Shaping an antibody Fv against a bacterial surface layer protein

A single phenylalanine on a strand of the target lay against three consecutive residues of the antibody's third heavy-chain loop, CDR-H3. The target was a bacterial surface layer protein A domain-containing protein, and the site combined several strands with loops bearing charged side chains.

Target sequence: MKHRFLVTAMASIMLLGGTGAVSAVTAQPVQAISKHSWHWHEVKTTKDVKVYKLRYPLYKAPKFSFWLAKGSYVDVRYFGNNHYYEVRGDLGRGTHIVKGSSTRWFRNA

Starting Fv: VH: QVQLVQSGAEVKKPGSSVKVSCKASGGTFDDNSIHWVRQAPGQGLEWIGRIGTMTGRTNYNQKFKGRATITADKSTSTAYMELSSLRSEDTAVYYCARFTPSIDYDTTYWGQGTLVTVSS VL: QIQLTQSPSSLSASVGDRVTITCSASSSDIYIYWYQQKPGKAPKAWIYYTNKLASGVPSRFSGSGSGTDYTLTISSLQPEDFATYYCQQHEHDPFTFGGGTKVEIK

The two are predicted to dock like this:
């Protein structure tokens, strides 16, 4: 999935770059953002989830930070190599994540 | 310390528009949504809508859709709410707010409120 | 849309009384937030996540509830507690508030 993800992203970028205003292919702006998109996208949580903070250097295990309430609107992006979502919002300092690959804790907003 | 500071009181005529500002200071503006809530004199609280400050995405209470416009300016850490076609029933204190997403601690903040009076 | 029905709309009580305010939701198992508001002031966060006290809120306050029924309780009313209390949900659009409960001096 990692290679396919990178190649898919690069192919999409190259298609856009190859025609300059091919973002004007935005005639297809309705394509839904994948829940596993590596681009930031807004979601609404459908259950309470644990949020962790990354520690540095990154070989250190993430530290539990807090529970994010269901019904929260946040931005996420998925890192397939690391099997986590990065999450941002009014969450405080640091890089916040939700562990795992599950898509069942949110819906795209 | 996070603060939400709003623009001053306004007196408006029916049929006009008002634009209230809400400046975030002492924290990060780009975090999550800024919400707008109003309170008519002697009445309860009514949610108008929100803007995602990172994305610019808006969601409105259907009651105000078509009349309310919520915007944000990241460069000044300021959100705005504009209400058009004002009527006397729109006389209220208008608040901006953030609501906590956390189970473990409260990050809710309210602005001081902006009185908007609509009279002939 | 989730309706929140607060009861009573107002009450009179004496210092030292136990006061209970209710908030009934039209949808079950949501989180309820409570705000205290004094005249001429913005609301203050009071109870979040149904049962947790906001910073600086005295321990005589408590929140509870599940399903559709939620309460704010003041175990021994103090002079500074005379205010209007609102319940709120902010997990489903549109965000909604209860009608408020005004707590007055008897």
């Amino acid at each position: 999935m990692k290679h396919r993800f990178l190649v898919t992203a690069m192919a999409s970028i190259m298609l856009l770059g190859g025609t300059g205003a091919v973002s004007a292919v935005t005639a297809q702006p309705v394509q839904a953002i994948s829940k596993h998109s590596w681009h930031w996208h807004e979601v609404k949580t459908t259950k309470d989830v644990k949020v962790y903070k990354l520690r540095y250097p990154l070989y250190k295990a993430p530290k539990f930070s807090f529970w994010l309430a269901k019904g929260s609107y946040v931005d996420v992006r998925y890192f397939g190599n690391n099997h986590y979502y990065e999450v941002r919002g009014d969450l405080g300092r640091g890089t916040h994540i939700v562990k795992g690959s599950s898509t069942r804790w949110f819906r795209n907003a | 310390q996070v603060q939400l500071v709003q623009s001053g009181a306004e007196v408006k005529k029916p049929g006009s528009s008002v634009k209230v500002s809400c400046k975030a200071s002492g924290g990060t503006f780009d975090d999550n949504s800024i919400h707008w809530v109003r309170q008519a004199p002697g009445q309860g609280l009514e949610w108008i809508g929100r803007i995602g400050t990172m994305t610019g995405r808006t969601n409105y209470n259907q009651k105000f859709k078509g009349r309310a416009t919520i915007t944000a300016d990241k460069s000044t850490s300021t959100a705005y709410m504009e209400l058009s076609s004002l009527r006397s029933e729109d006389t209220a204190v208008y608040y901006c707010a953030r609501f906590t997403p956390s189970i473990d601690y409260d990050t809710t903040y309210w602005g001081q409120g902006t009185l908007v009076t609509v009279s002939s | 849309q989730i309706q929140l029905t607060q009861s009573p709309s107002s009450l009179s009580a004496s210092v030292g009384d136990r006061v209970t305010i209710t908030c009934s939701a039209s949808s079950s198992d949501i989180y309820i937030y409570w705000y205290q508001q004094k005249p001429g002031k913005a609301p203050k966060a009071w109870i979040y996540y149904t049962n947790k006290l906001a910073s600086g809120v005295p321990s005589r306050f408590s929140g509870s509830g599940s399903g559709t029924d939620y309460t704010l309780t003041i175990s021994s009313l103090q002079p500074e507690d005379f205010a209007t209390y609102y319940c709120q949900q902010h997990e489903h659009d549109p965000f909604t508030f209860g009608g408020g409960t005004k707590v007055e001096i008897k």

Every structure and outcome here reflects a computed view of the interface, and none was measured in a laboratory. Residues are numbered sequentially along each chain, not by an antibody convention. Each variant was made from, and compared with, the working design, meaning the best design up to that point.

Consider first heavy-chain Tyr105Met, at a tyrosine that rested against target Phe66. The mutation was predicted to worsen binding. Methionine found no lasting partner, and light-chain Tyr49 lost contact with target Ala69. A flat aromatic ring probably suited the phenylalanine better than a flexible chain did.

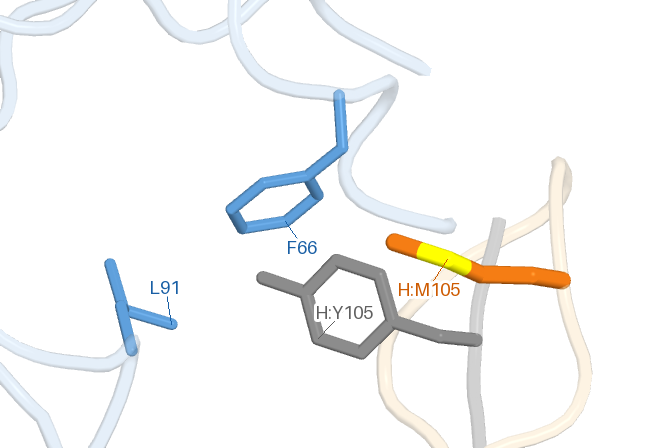
Heavy-chain Tyr105Met beside target Phe66 and Leu91, with the old side chain gray, the new one orange and target residues blue. Each close-up shows one of several predicted models, with close polar atoms joined by dashes; a bond that most other predictions lack is treated as absent in the text.

Heavy-chain Thr107Tyr enlarged a CDR-H3 residue that only grazed target Asp90. With the working design as the baseline, it lowered predicted affinity. The tyrosine merely brushed target Leu91, while heavy-chain Asp31 and Asn32 both left target Gly89, suggesting that the ring disturbed this loop for little return.

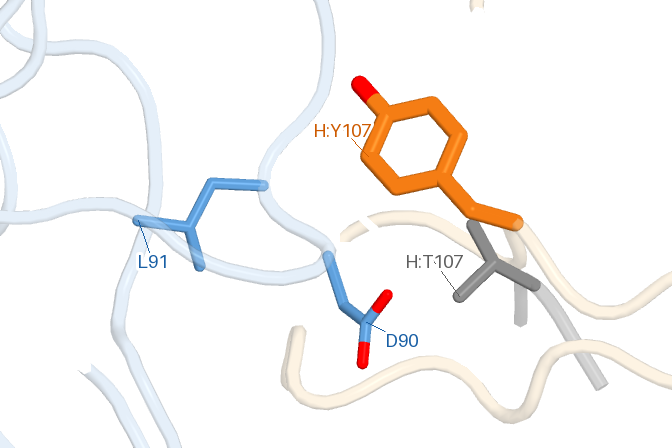
Heavy-chain Thr107Tyr near target Asp90 and Leu91.

Heavy-chain Arg50Leu + Arg98Lys + Pro101Met altered two loops. Arg50 had hydrogen-bonded to target Tyr73, Arg98 had lightly touched target Asp90, and Pro101 had met target Leu68 while bonding backbone to backbone with Ala69. The prediction was much weaker binding. No reliable complex emerged, and the loss could not be assigned to any one mutation.

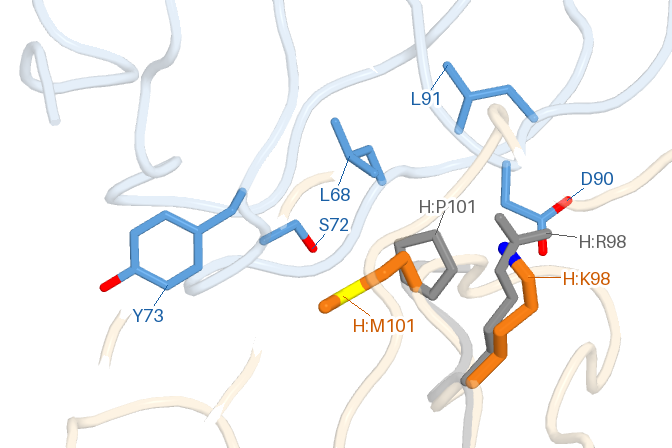
Heavy-chain Pro101Met + Arg98Lys, laid onto the earlier pose, with target Leu68, Tyr73 and Asp90.

Heavy-chain Arg57Tyr, which removed a CDR-H2 salt bridge to target Glu42, was predicted to worsen binding greatly. The Fv could not be placed with confidence, but a neutral ring was presumably a poor substitute for a positive charge facing a carboxylate.

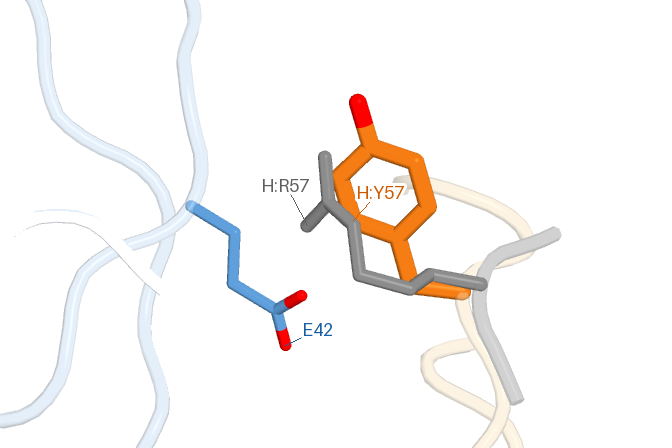
Heavy-chain Arg57Tyr, laid onto the earlier pose, with target Glu42.

Light-chain Glu91Asp shortened a CDR-L3 residue that made a salt bridge to target Lys70, a backbone hydrogen bond to Lys44 and a contact with Gly71. Relative to the working design, predicted affinity fell. The pose was uncertain, although the unchanged charge suggested that reach mattered.

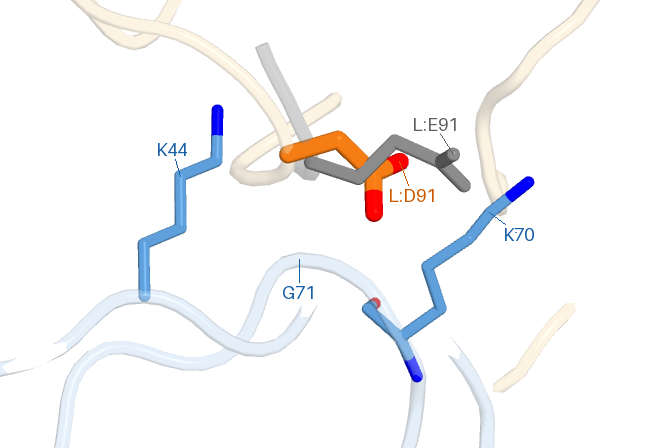
Light-chain Glu91Asp with target Lys44, Lys70 and Gly71.

Heavy-chain Ser33Ala + Pro101Val came together with light-chain Tyr31Glu. The serine had no regular partner, the proline lay against target Leu68, and the tyrosine hydrogen-bonded to target Asp48 while touching Ala69 and Lys70. The prediction was enhanced binding, and this variant became the working design. Valine kept the backbone bond to target Ala69 and extended the packing to Ser72 and Val74, while neither the alanine nor the glutamate held a contact. Heavy-chain Met54 gained a backbone bond to target Asp75, and heavy-chain Thr55 met target Trp40 and His41. The branched valine may have fitted the strands better, but its contribution was not isolated.

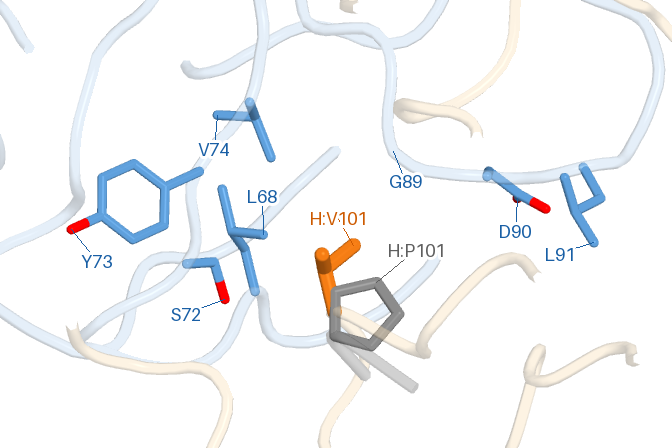
Heavy-chain Pro101Val among target Leu68, Ser72 and Val74.

Consider heavy-chain Asp31Asn, which neutralized a CDR-H1 acid lying against target Asp90. It worsened modelled binding. Asparagine made backbone bonds with target Gly89 and Asp90, but CDR-H2 lost contacts with target Trp40, His41 and Asp75. Those losses may have outweighed any relief from charge repulsion.

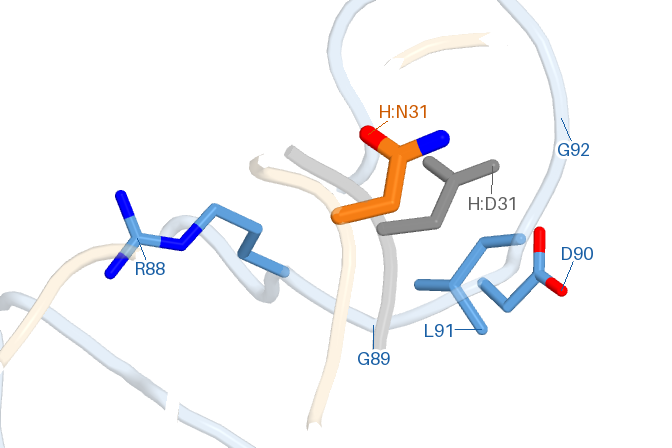
Heavy-chain Asp31Asn beside target Gly89 and Asp90.

Light-chain Glu91Asp was then tested in this background, where the glutamate touched target Lys44 and Gly71 without the Lys70 salt bridge. Against that baseline, predicted affinity dropped sharply. No dependable pose resulted, and loss of a salt bridge could not explain the preference for the longer acid here.

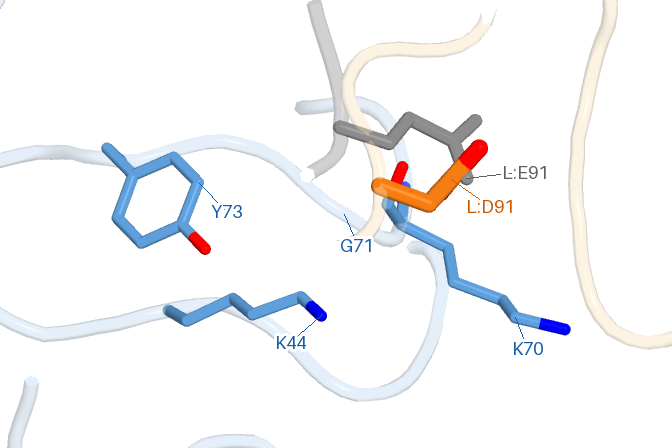
Light-chain Glu91Asp with target Lys44, Lys70, Gly71 and Tyr73.

Heavy-chain Met54Phe + Val101Pro + Asp104Gly changed three contact residues. Methionine had touched target Trp40, Asp75 and Arg88, valine had covered target Leu68, Ser72 and Val74, and aspartate had hydrogen-bonded to the backbone of target Trp67. The computed result was greatly reduced binding. Glycine has no side chain to make that bond, but without a trustworthy structure the three effects remained entangled.

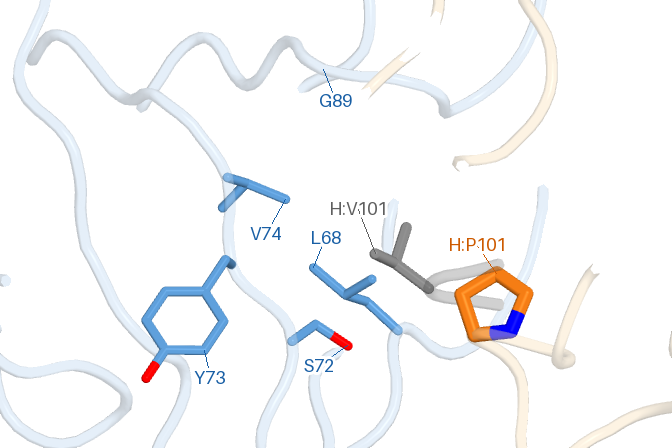
Heavy-chain Val101Pro among target Leu68, Ser72 and Val74.

Heavy-chain Ser102Tyr, at a small residue tucked against target Phe66, was expected to worsen binding severely. The model gave no convincing arrangement. Possibly the ring found too little room where CDR-H3 ran along the target's backbone.

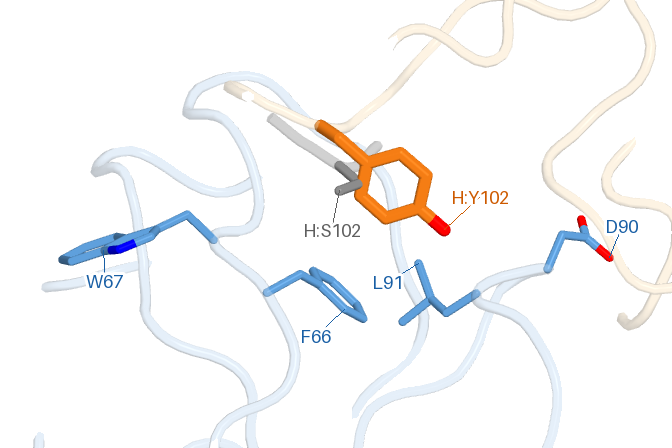
Heavy-chain Ser102Tyr near target Phe66, Trp67 and Leu91.

Heavy-chain Asp31Met + Asp104Arg was combined with light-chain His92Glu. Asp31 had touched target Asp90, Asp104 had engaged target Phe66 and Trp67, and His92 had hydrogen-bonded to target Lys44. Compared with the working design, predicted affinity was far lower, and the new contacts were unclear. Arginine cannot accept a hydrogen bond as aspartate does, which offered one possible cause among three mutations.

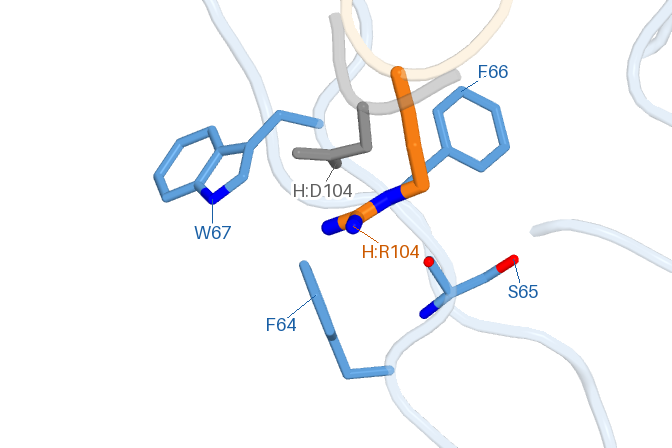
Heavy-chain Asp104Arg alongside target Phe64, Phe66 and Trp67.

Heavy-chain Thr107Arg replaced a threonine that now had no persistent target contact. The prediction was stronger binding, and the mutation was carried forward. Arginine formed a salt bridge with target Asp90, probably because it combined length with a complementary charge that neither threonine nor tyrosine offered.

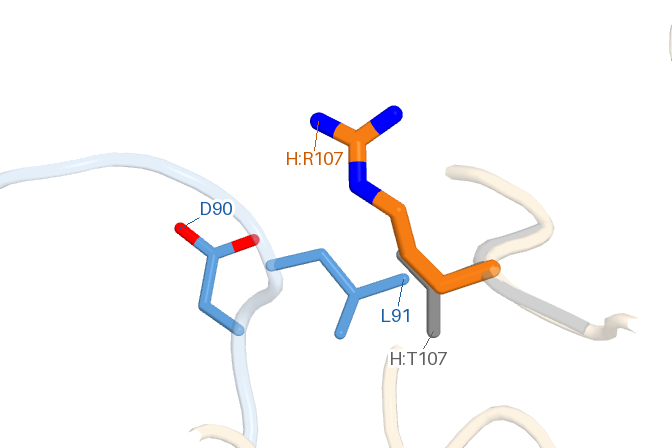
Heavy-chain Thr107Arg near target Asp90 and Leu91.

Consider heavy-chain Asp104Val + Tyr105Phe with light-chain Glu91Trp. Both heavy-chain residues had touched target Phe66, the aspartate also bonding to target Trp67, and the glutamate had paired with target Lys70. Modelled binding became much worse, with no well-defined pose. Losing two interacting carboxylates was a plausible cause, though the mutations were not separated.

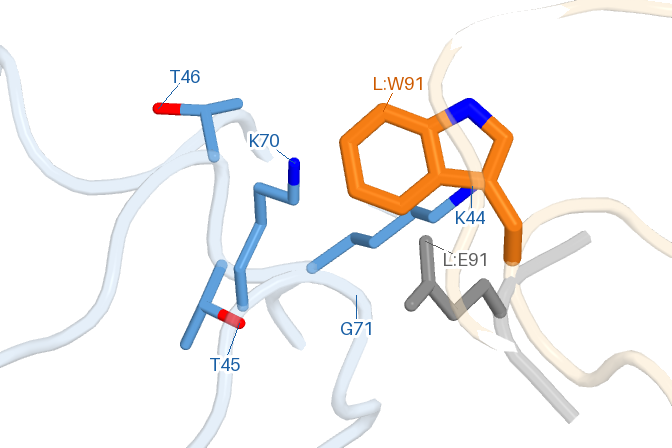
Light-chain Glu91Trp with target Lys44, Lys70 and Gly71.

Light-chain Glu31Tyr returned the starting residue to a CDR-L1 position where glutamate held no stable contact. From the working design's baseline, predicted affinity declined. Tyrosine again bonded to target Asp48 and touched Ala69 and Lys70, but heavy-chain Met54 and Thr55 lost their backbone bonds to target Asp75. A local gain may thus have cost a better fit elsewhere, and glutamate stayed.

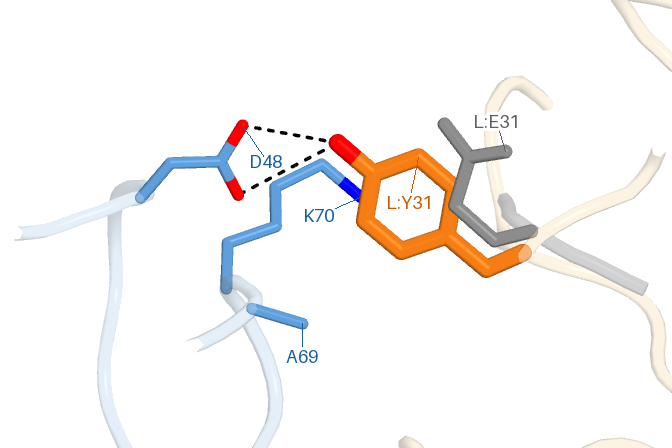
Light-chain Glu31Tyr beside target Asp48, Ala69 and Lys70.

Heavy-chain Asn32Glu changed a CDR-H1 residue resting on target Gly89. The prediction was a large reduction in binding. Glutamate lay against target Asp90, where the two negative charges probably repelled each other. Heavy-chain Met54 also lost its bond to target Asp75, and heavy-chain Val101 its contact with target Gly89.

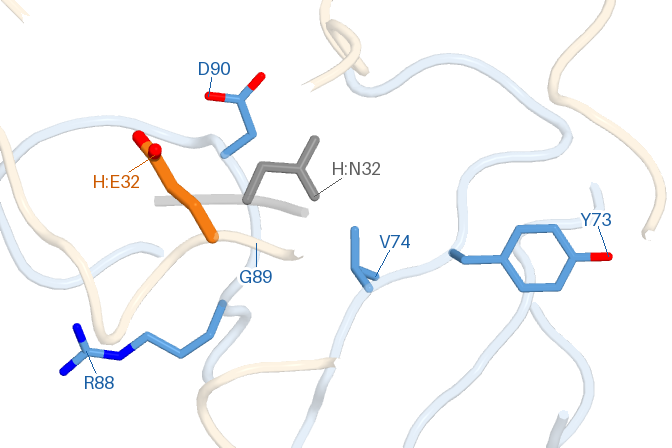
Heavy-chain Asn32Glu near target Arg88, Gly89 and Asp90.

Heavy-chain Arg57Lys + Asp104Gly, together with light-chain Glu91Asp, shortened the partners of target Glu42, Trp67 and Lys70, respectively. This variant was predicted to bind far less well. Lysine kept the salt bridge to target Glu42 but not arginine's bond to target Ala109, glycine made no lasting contact, and aspartate did not pair with target Lys70. Backbone bonds to target Asp75 and Lys70 also disappeared, so several losses probably added up.

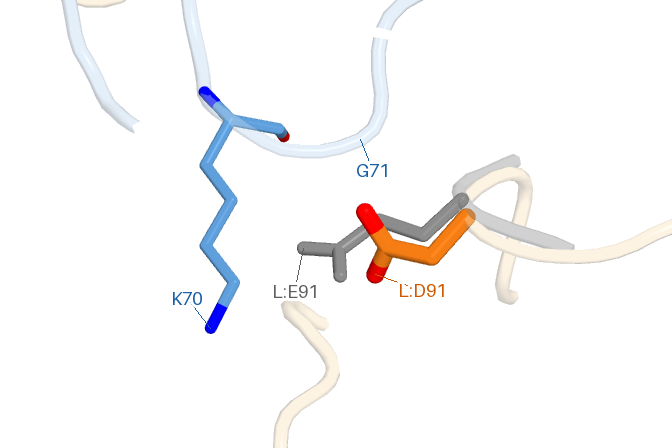
Light-chain Glu91Asp with target Lys70 and Gly71.

Heavy-chain Asp31Leu replaced the acid that touched target Asp90 and now shared a backbone bond with Gly89. With the working design as the baseline, it raised predicted affinity and was retained. Leucine lost that bond but still lay against target Asp90, joined by heavy-chain Thr28, while heavy-chain Asp30 reached target Arg88 and approached the like-charged Asp75. CDR-H2 gave up contacts with target Trp40, Glu42 and Asp75. Since asparagine had also removed the charge, albeit in an earlier background, leucine's nonpolar bulk may have made the difference.

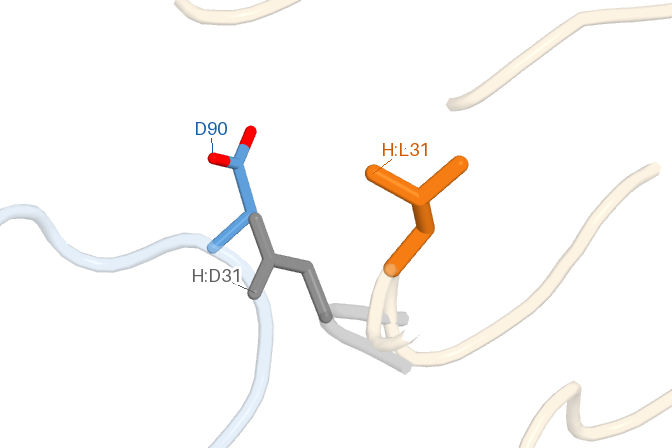
Heavy-chain Asp31Leu at target Asp90, with the earlier binder laid onto the new pose.

Heavy-chain Met54Trp enlarged a residue whose only remaining partner was target Arg88. The prediction was much poorer binding. Tryptophan touched both target Trp40 and Arg88, and two salt bridges and a hydrogen bond appeared elsewhere, although heavy-chain Thr28 left target Asp90 and heavy-chain Asn32 lost a bond to target Arg88. These contacts did not explain so large a decline.

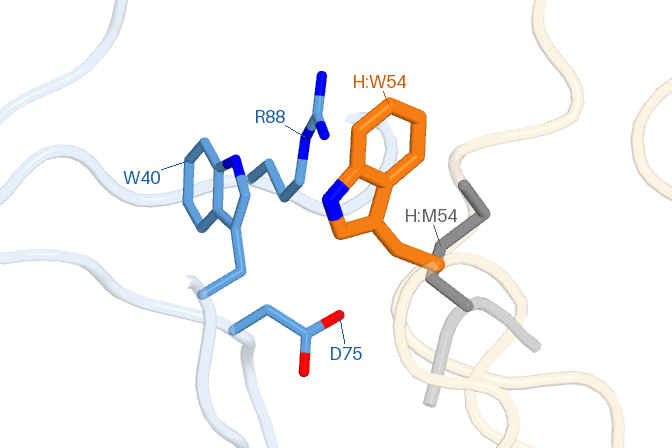
Heavy-chain Met54Trp among target Trp40, Asp75 and Arg88.

The best design overall carried heavy-chain Asp31Leu + Ser33Ala + Pro101Val + Thr107Arg and light-chain Tyr31Glu. It was predicted to bind far better than the starting Fv, with a confidently modelled interface.

Final Fv: VH: QVQLVQSGAEVKKPGSSVKVSCKASGGTFDLNAIHWVRQAPGQGLEWIGRIGTMTGRTNYNQKFKGRATITADKSTSTAYMELSSLRSEDTAVYYCARFTVSIDYDRTYWGQGTLVTVSS VL: QIQLTQSPSSLSASVGDRVTITCSASSSDIEIYWYQQKPGKAPKAWIYYTNKLASGVPSRFSGSGSGTDYTLTISSLQPEDFATYYCQQHEHDPFTFGGGTKVEIK

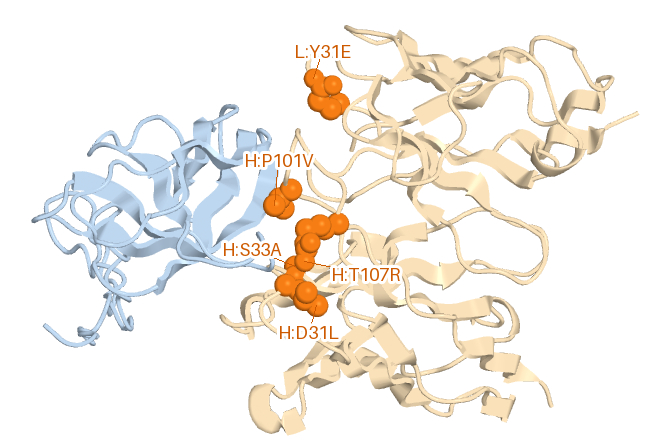
The final complex, with the target pale blue, the binder pale orange and side chains that differ from the start as orange spheres.

The predictions favored a binder whose CDR-H3 ran along target Phe66 to Ala69, held by backbone bonds from heavy-chain positions 101 and 103. The preferred heavy-chain side chains there were a small serine at 102, an aromatic tyrosine at 105 and, on evidence from combined mutations only, valine at 101 and a hydrogen-bonding aspartate at 104. Around target Asp90, the heavy chain did best with a positive arginine at 107, a nonpolar leucine at 31 and a neutral asparagine at 32. Elsewhere, the models favored heavy-chain Arg57 opposite target Glu42 and the full length of light-chain Glu91 near target Lys44 and Lys70.

The predictions argued against an acid at heavy-chain 32, large rings at heavy-chain 54, 57, 102 or 107, a shorter acid at light-chain 91, and tyrosine in place of glutamate at light-chain 31. Additional contacts alone were an unreliable guide, since a side chain could touch more of this target and still lower the predicted affinity.